Client: The target is a putative addiction module antidote protein from Sphingomonadaceae: MLHTGSTQSIQREFDDHEEIIVNYLDSSFETGDPAIIRHTLFQIARAHGMSELARDTGMAREALYRALGENGNPTLNTLLKVAHALGVRLAIKG

The starting design is an 85-residue minibinder: SEEEEELVEELLEEAMEIAEELAEKALEKVKEEGKPGPKMFEIEEGNVVVRIIVIADLDKDVFIQILFKNEKTKKILKVILIEIN

Computed backbone of the complex, before any changes:
């Protein structure tokens, strides 16, 4: 009888839209790179619908593009508004 | 570590294949449903976790993030960003 080693490759596929978005943002924040974080947030916002996001945040659509797009520097308030509208809460892990 | 780097290289080949498959599925969902459908896949082997995330938007642009992390130390080992227009 052969005994196999305990080395394992675990593979998981995810289908839950909200769970994937949360993990996408989490991964971007883990990089510590503001450009990656902003870019990720912009991609999620575009997939959500920029007109819908503007309504949900109370921001002008043009302001969202300016804040999240290339060379944007969103304020903390903008970051929090956008995250909330996307159904995501930001929290600190130690 | 050299062991960690070798594992990352090995997993990168698999991750790229999975990313391609996920991109196809994400685009199919946009075409069929008219809605973006994010896809995610994780591989954990040894201390390395690979997270593959694919999003296709309504203009059929595809965005891929592949992140390699040491699960024990939480160190980010590599990040690959691909955009397909």
């Amino acid at each position: 009888m052969l005994h196999t080693g305990s080395t394992q490759s675990i593979q998981r596929e995810f289908d839950d839209h909200e769970e994937i978005i949360v993990n996408y943002l989490d991964s971007s924040f883990e990089t510590g790179d503001p450009a990656i974080i902003r870019h990720t947030l912009f991609q999620i916002a575009r997939a959500h619908g920029m007109s819908e996001l503007a309504r949900d945040t109370g921001m002008a659509r043009e302001a969202l593009y300016r804040a999240l797009g290339e060379n944007g520097n969103p304020t903390l308030n903008t970051l929090l508004k956008v995250a909330h509208a996307l159904g995501v809460r930001l929290a600190i892990k130690g | 570590s050299e062991e960690e780097e070798e594992l990352v290289e090995e997993l990168l080949e698999e991750a790229m294949e999975i990313a391609e498959e996920l991109a196809e599925k994400a685009l199919e969902k946009v075409k069929e449903e008219g809605k973006p459908g994010p896809k995610m896949f994780e591989i954990e082997e040894g201390n390395v976790v690979v997270r593959i995330i694919v999003i296709a938007d309504l203009d059929k642009d595809v965005f891929i993030q592949i992140l390699f992390k040491n699960e024990k130390t939480k160190k980010i080992l590599k990040v690959i960003l691909i955009e397909i227009n």

How does it sit?

Consultant: The structures here are computer models and every effect on binding is predicted from them, so nothing is measured. The binder's first strand pairs with a target strand, with M40, E42 and E44 making backbone hydrogen bonds to target F14, R12 and I10. The rest of its sheet lies against the target's helices. Binder I53 and I55 touch target Y24, binder K69 forms a salt bridge with target E30, and binder D57 and D61 pair with target R46.

Client: What happens with E42F and E45W, in the binder's first strand?

Consultant: The modelled interaction gets weaker. E42 has a backbone hydrogen bond and a salt bridge to target R12 and rests against target F14; phenylalanine loses these and only grazes target I10. Position 45 trades target S9 for H3. Disrupted strand pairing is a plausible cause, though neither swap is isolated.

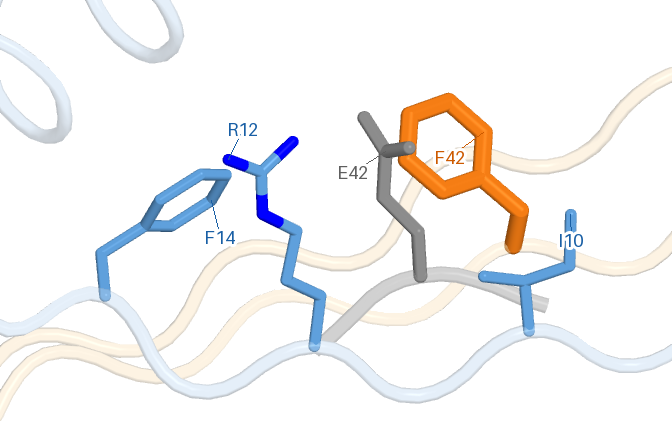
E42F is shown with the old side chain gray, the new one orange, and target I10, R12 and F14 blue. Only one of the repeated predictions is pictured each time, with dashes for its possible hydrogen bonds; the description keeps to bonds found in a majority of the models.

Client: And F41D, I76H and V79N?

Consultant: That variant is predicted to be strongly deleterious. In the starting design, F41 covers target Q11, R12 and E13, while fourth-strand I76 meets target E30 and V79 skims target T31 and I36. The variant cannot be placed reliably, so there are no new contacts to interpret. Repulsion between binder D41 and target E13 is one possibility.

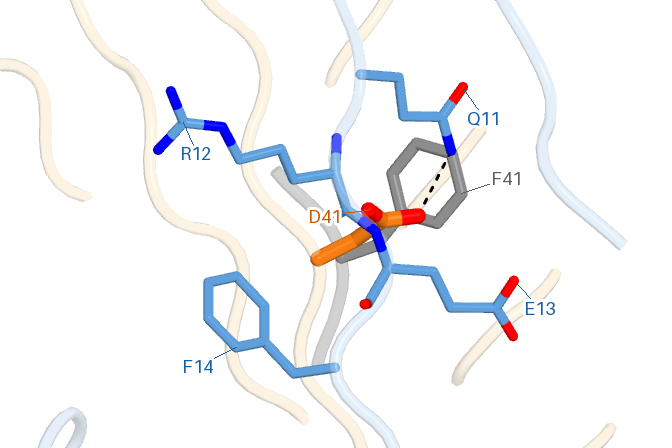
F41D appears beside target Q11, R12, E13 and F14.

Client: What about the aromatic swaps I43Y and I53F?

Consultant: They are predicted to be neutral. Y43 touches target Q11 as isoleucine does, and second-strand F53 extends from target Y24 to N23 and S27. Some contacts along the target strand disappear, perhaps offsetting that gain. The starting design stays.

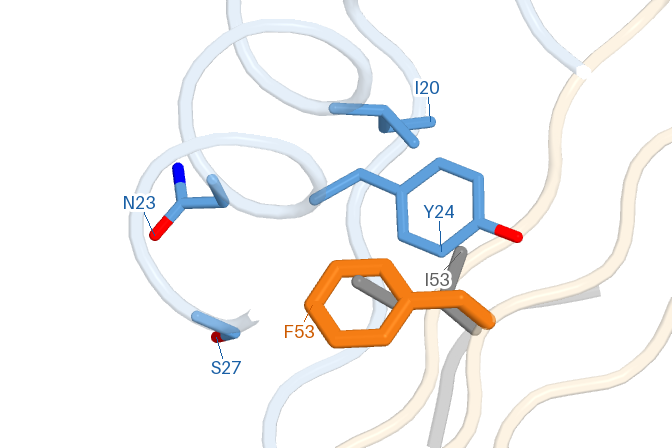
I53F is shown with target I20, N23, Y24 and S27.

Client: How do F41L, E44D and F63Y fare?

Consultant: The modelled interaction is about unchanged. Leucine keeps target Q11 and E13 but gives up R12. D44 retains the hydrogen bond to target I10, which uses the backbone. On the third strand, Y63 stays against target Q43 and adds a hydrogen bond to target R46, with no net benefit.

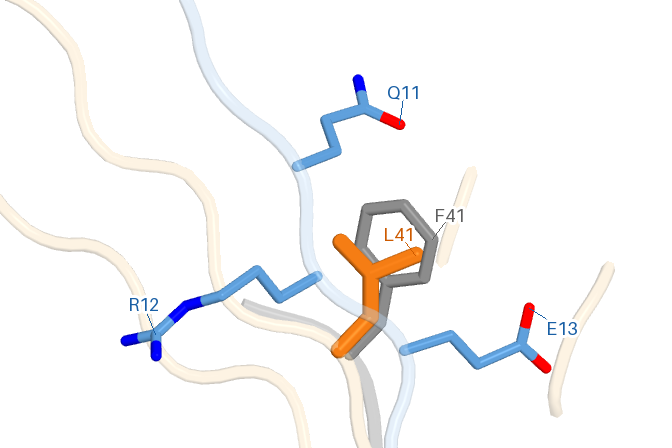
F41L sits beside target Q11, R12 and E13.

Client: Suppose the swaps are K25A and F63L.

Consultant: The pair is computed to be unfavorable. K25, in the binder's helix, brushes target E13, whereas alanine makes no lasting contact. L63 still meets target Q43. Removing a positive charge near that glutamate may matter, but such small contact changes do not settle the cause.

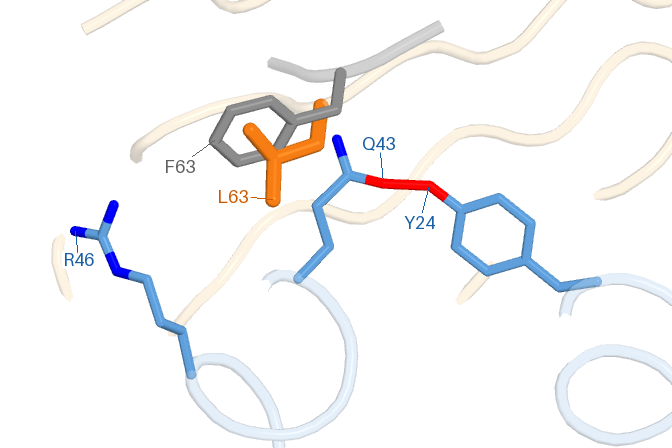
F63L is drawn with target Y24, Q43 and R46.

Client: What do L22Q and F41E do?

Consultant: They weaken the modelled interaction. Helix position 22 only skims target E13 either way. E41 hydrogen-bonds to target Q11, but replaces a nonpolar ring with a negative charge close to target E13, which suggests repulsion. Binder E14 and I43 also lose touch with target Q11.

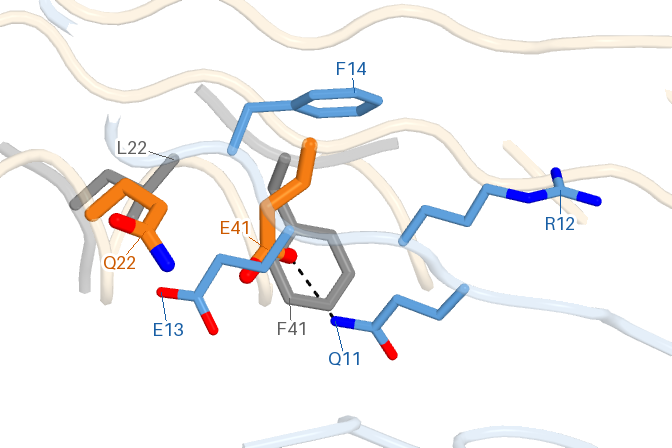
F41E and L22Q appear with target Q11, R12, E13 and F14.

Client: And R51H with E83L?

Consultant: This is predicted to be deleterious. Second-strand R51 lies against target N23 and hydrogen-bonds to target S27; the shorter histidine keeps only the hydrogen bond. Position 83 loses a faint contact with target H39. Arginine's reach may be useful, although either swap could be responsible.

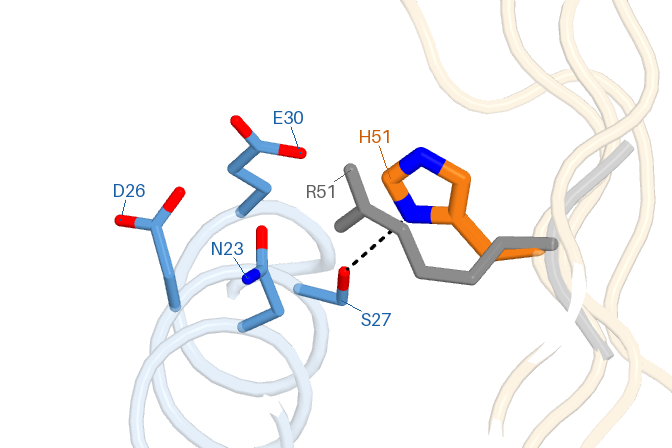
R51H is shown among target N23, D26, S27 and E30.

Client: What comes of I55V, D61E and F63Y?

Consultant: The computed effect is neutral. V55 still touches target Y24, E61 keeps the salt bridge to target R46, and Y63 again hydrogen-bonds to that arginine. Each swap largely preserves its side chain's chemistry, which may explain the tolerance.

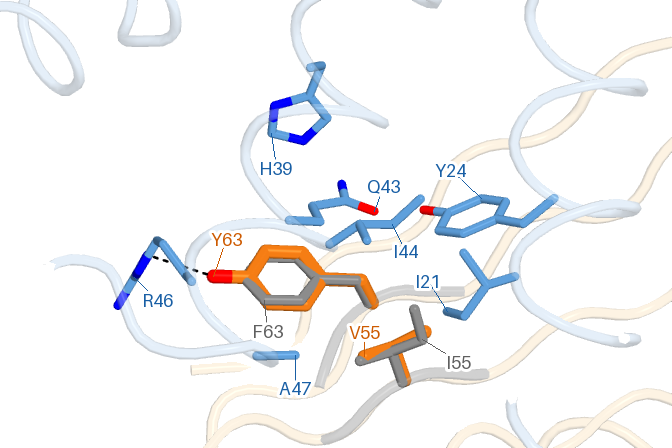
F63Y and I55V are drawn with target residues including Y24, Q43 and R46.

Client: How about K39A and E42L?

Consultant: The modelled interaction gets weaker. Binder position 39 is marginal before and after. L42 preserves the backbone bond to target R12 and the contact with target F14, but cannot form the salt bridge. Both nonpolar replacements of E42 fall in weaker variants, suggesting that an acid suits this spot.

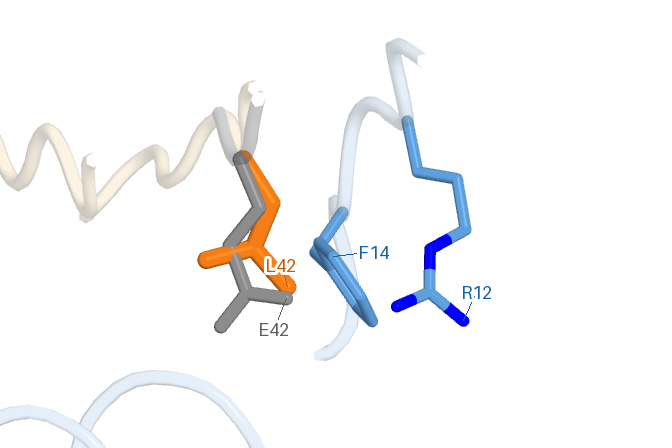
E42L lies beside target R12 and F14.

Client: What about I55L and D57S, on the second strand?

Consultant: They are predicted to be neutral. L55 adds target I44 and A47 to its contact with target Y24. S57 gives up the salt bridge to target R46; binder D61 loses its bridge too, while binder E83 gains one. Extra packing may balance the reduced charge pairing.

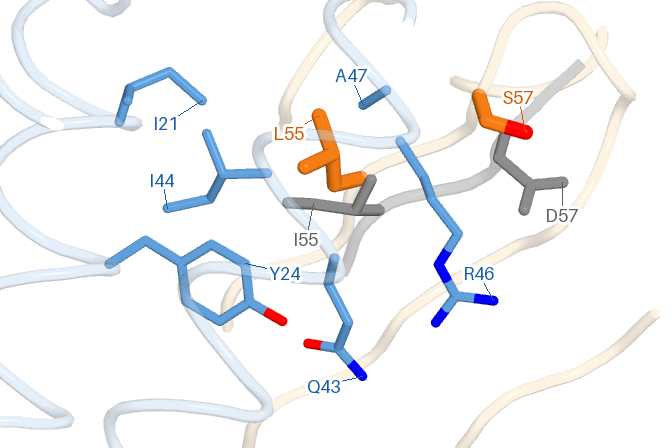
I55L and D57S appear with target residues including Y24, I44, R46 and A47.

Client: And E14N with F41T?

Consultant: The modelled interaction holds about steady, so the starting design remains the best design so far. N14 loses the hydrogen bond to target Q11, and T41 touches that glutamine alone. Apparently neither this hydrogen bond nor a ring at binder position 41 is essential.

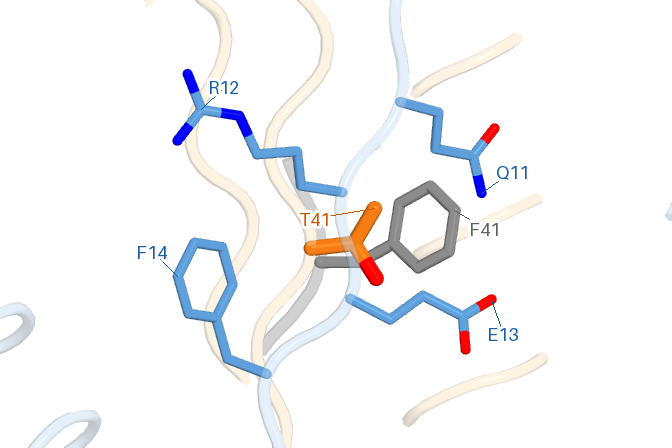
F41T is shown against target Q11, R12, E13 and F14.

Client: What happens with F41L, I76V and L81I?

Consultant: This variant is predicted to be beneficial, and all three swaps carry forward. L41 lies on target Q11 and E13, while V76 and I81 keep their predecessors' contacts with target E30 and I36. Elsewhere, binder Q65 gains a hydrogen bond to target S28, and binder V79 settles against target T31. The fourth strand may fit better, but no single swap can take the credit.

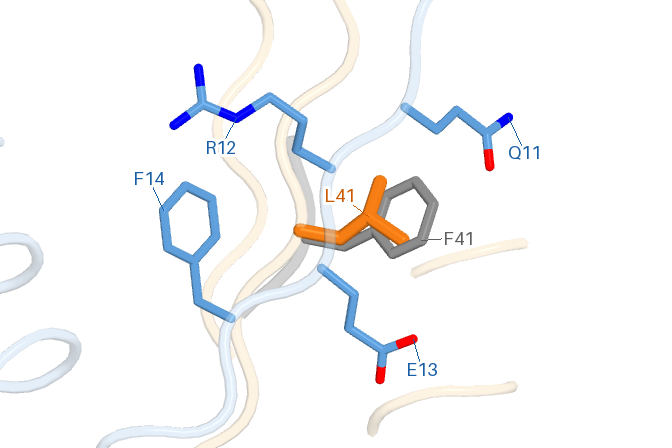
F41L is drawn next to target Q11, R12, E13 and F14.

Client: From that design, what do K25R and L67F do?

Consultant: The modelled interaction gets stronger, and both join the best design so far. K25 by now forms a salt bridge with target E13, which arginine preserves. Third-strand L67 touches just target S27, whereas phenylalanine spreads across target Y24, S27, S28 and T31. Broader coverage of that helix is the likeliest explanation, though R25 may contribute and neighboring contacts also shift.

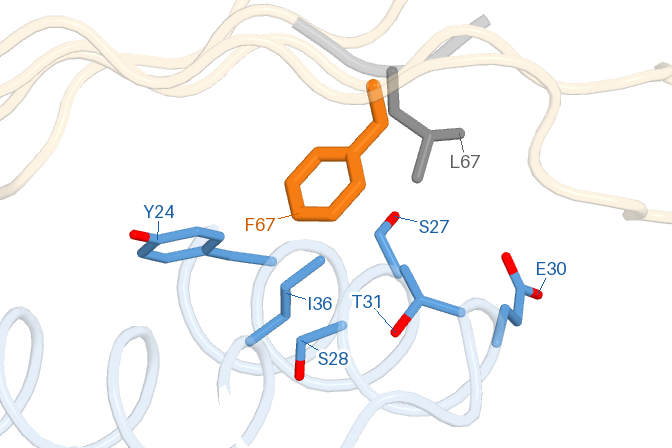
L67F appears with target residues including Y24, S27, S28 and T31.

Client: And I18Y with I55Y?

Consultant: That pair is computed to be highly unfavorable. Helix residue Y18 turns a glancing contact with target Q11 into packing and a hydrogen bond, while binder E14 and L41 lose their hold on that glutamine. Y55 reaches beyond target Q43 to Y24, I44 and A47. The bulky rings may crowd the interface, but the contacts alone do not explain so large a drop.

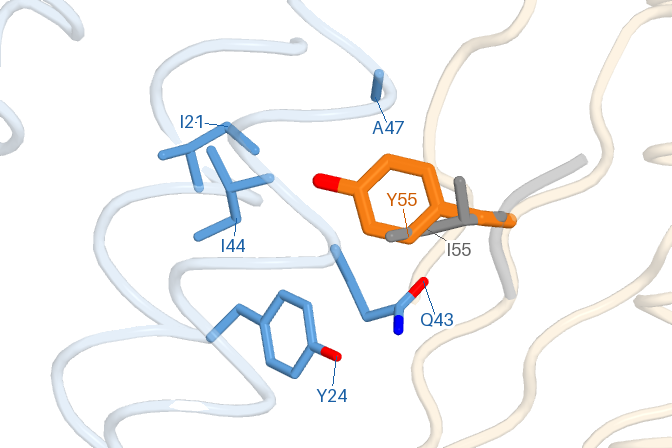
I55Y is shown among target I21, Y24, Q43, I44 and A47.

Client: How do R25K and L41E fare?

Consultant: They are predicted to be deleterious. Lysine retains the salt bridge to target E13. E41 keeps leucine's contacts and hydrogen-bonds to target Q11, while binder E14 loses its own bond there. Every variant with an acid at position 41 fares worse, consistent with repulsion from target E13.

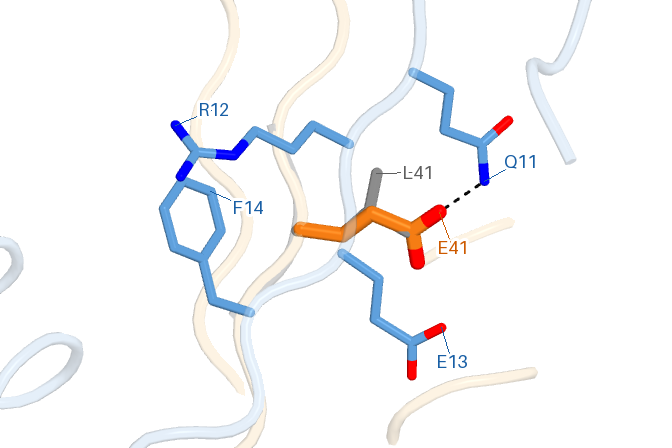
L41E sits by target Q11, R12, E13 and F14.

Client: What about I18V and F63D?

Consultant: The computed effect is neutral, and neither is kept. Position 18 still only grazes target Q11. D63 maintains the ring's contacts with target H39 and Q43 and adds a hydrogen bond to the histidine. An aromatic seems unnecessary here, hinting that K25A may matter more than F63L in that earlier pair.

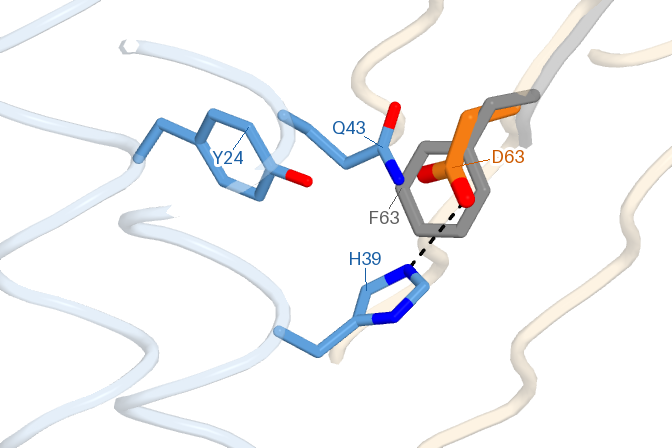
F63D is drawn with target Y24, H39 and Q43.

Client: Suppose the swaps are I18T, F67I and V79M.

Consultant: The modelled interaction gets much weaker. Where F67 spans target Y24, S27, S28 and T31, isoleucine scarcely reaches the first serine. T18 stays peripheral, and M79 touches target T31 as well as I36. Binder R51 and Q65 also lose hydrogen bonds. Losing the ring's coverage probably matters, though the longer methionine could contribute.

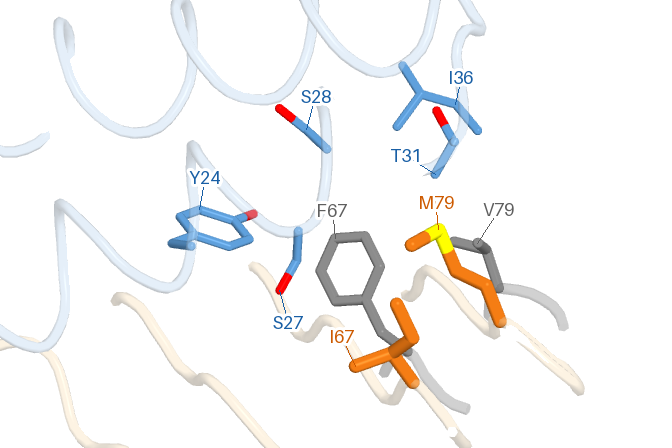
F67I and V79M appear with target Y24, S27, S28, T31 and I36.

Client: And K74R with V79R, on the fourth strand?

Consultant: These are predicted to be strongly deleterious. R74 goes from a faint contact with target E30 to salt bridges with target D26 and E30, but also approaches the positive target K93. R79 still meets target I36, now putting a charged residue against a nonpolar one. Either mismatch might outweigh the new salt bridges.

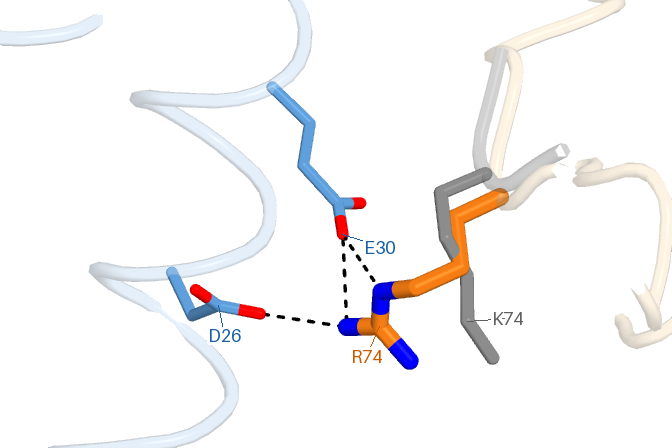
K74R is shown beside target D26 and E30.

Client: What do D57F and E83H do?

Consultant: They are computed to be favorable, and both are kept. F57 trades the salt bridge to target R46 for packing across target Q43, R46 and A47. Binder D59, in a loop, takes up pairing with that arginine. H83 has no lasting contact, where glutamate skims target H39. The gain plausibly comes from covering more surface while the arginine stays paired, though the swaps are not separated.

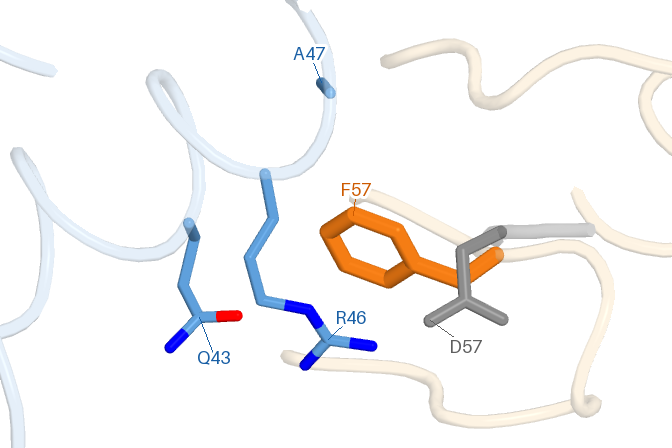
D57F is drawn with target Q43, R46 and A47.

Client: Which design is best overall?

Consultant: That last variant, which carries K25R, F41L, D57F, L67F, I76V, L81I and E83H. Its modelled interaction is far stronger than the starting design's, and its interface is predicted with confidence.

Its sequence is: SEEEEELVEELLEEAMEIAEELAERALEKVKEEGKPGPKMLEIEEGNVVVRIIVIAFLDKDVFIQIFFKNEKTKKVLKVIIIHIN

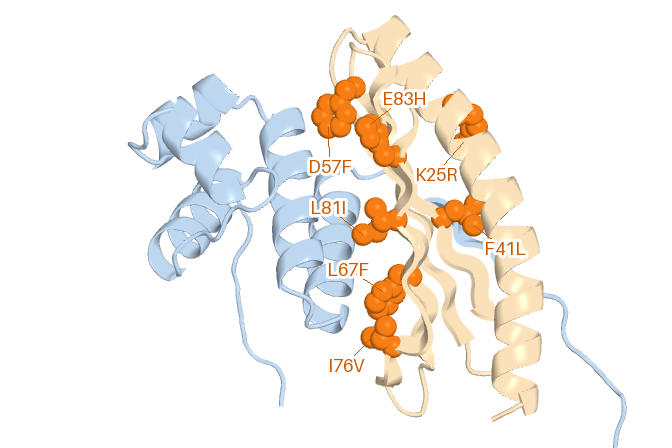
The whole final complex has the target in pale blue, the binder in pale orange, and side chains that differ from the start as orange spheres.

Client: So what does this target want from a binder?

Consultant: The predictions favor a strand that pairs with the target's through binder positions 40, 42 and 44, and a sheet that covers the adjoining helices. Because the swaps come in groups, individual preferences are inferences.

Along the strand, the models favor an uncharged residue such as leucine at binder position 41 and a positive one at nearby helix position 25, both close to target E13. They prefer glutamate at 42, although its salt bridge to target R12 is absent from the final model.

Over the helices, they favor phenylalanine at binder positions 57 and 67, arginine at 51, and modest aliphatic side chains at 55, 76, 79 and 81. Acids at 59 and 61 pair with target R46, and lysine at 69 with target E30. Binder position 63 accepts varied chemistry.

The predictions argue against an acid at 41, a nonpolar residue at 42, tyrosines at 18 and 55 together, losing the ring at 67, and polar or long side chains at 79, even when such swaps add contacts.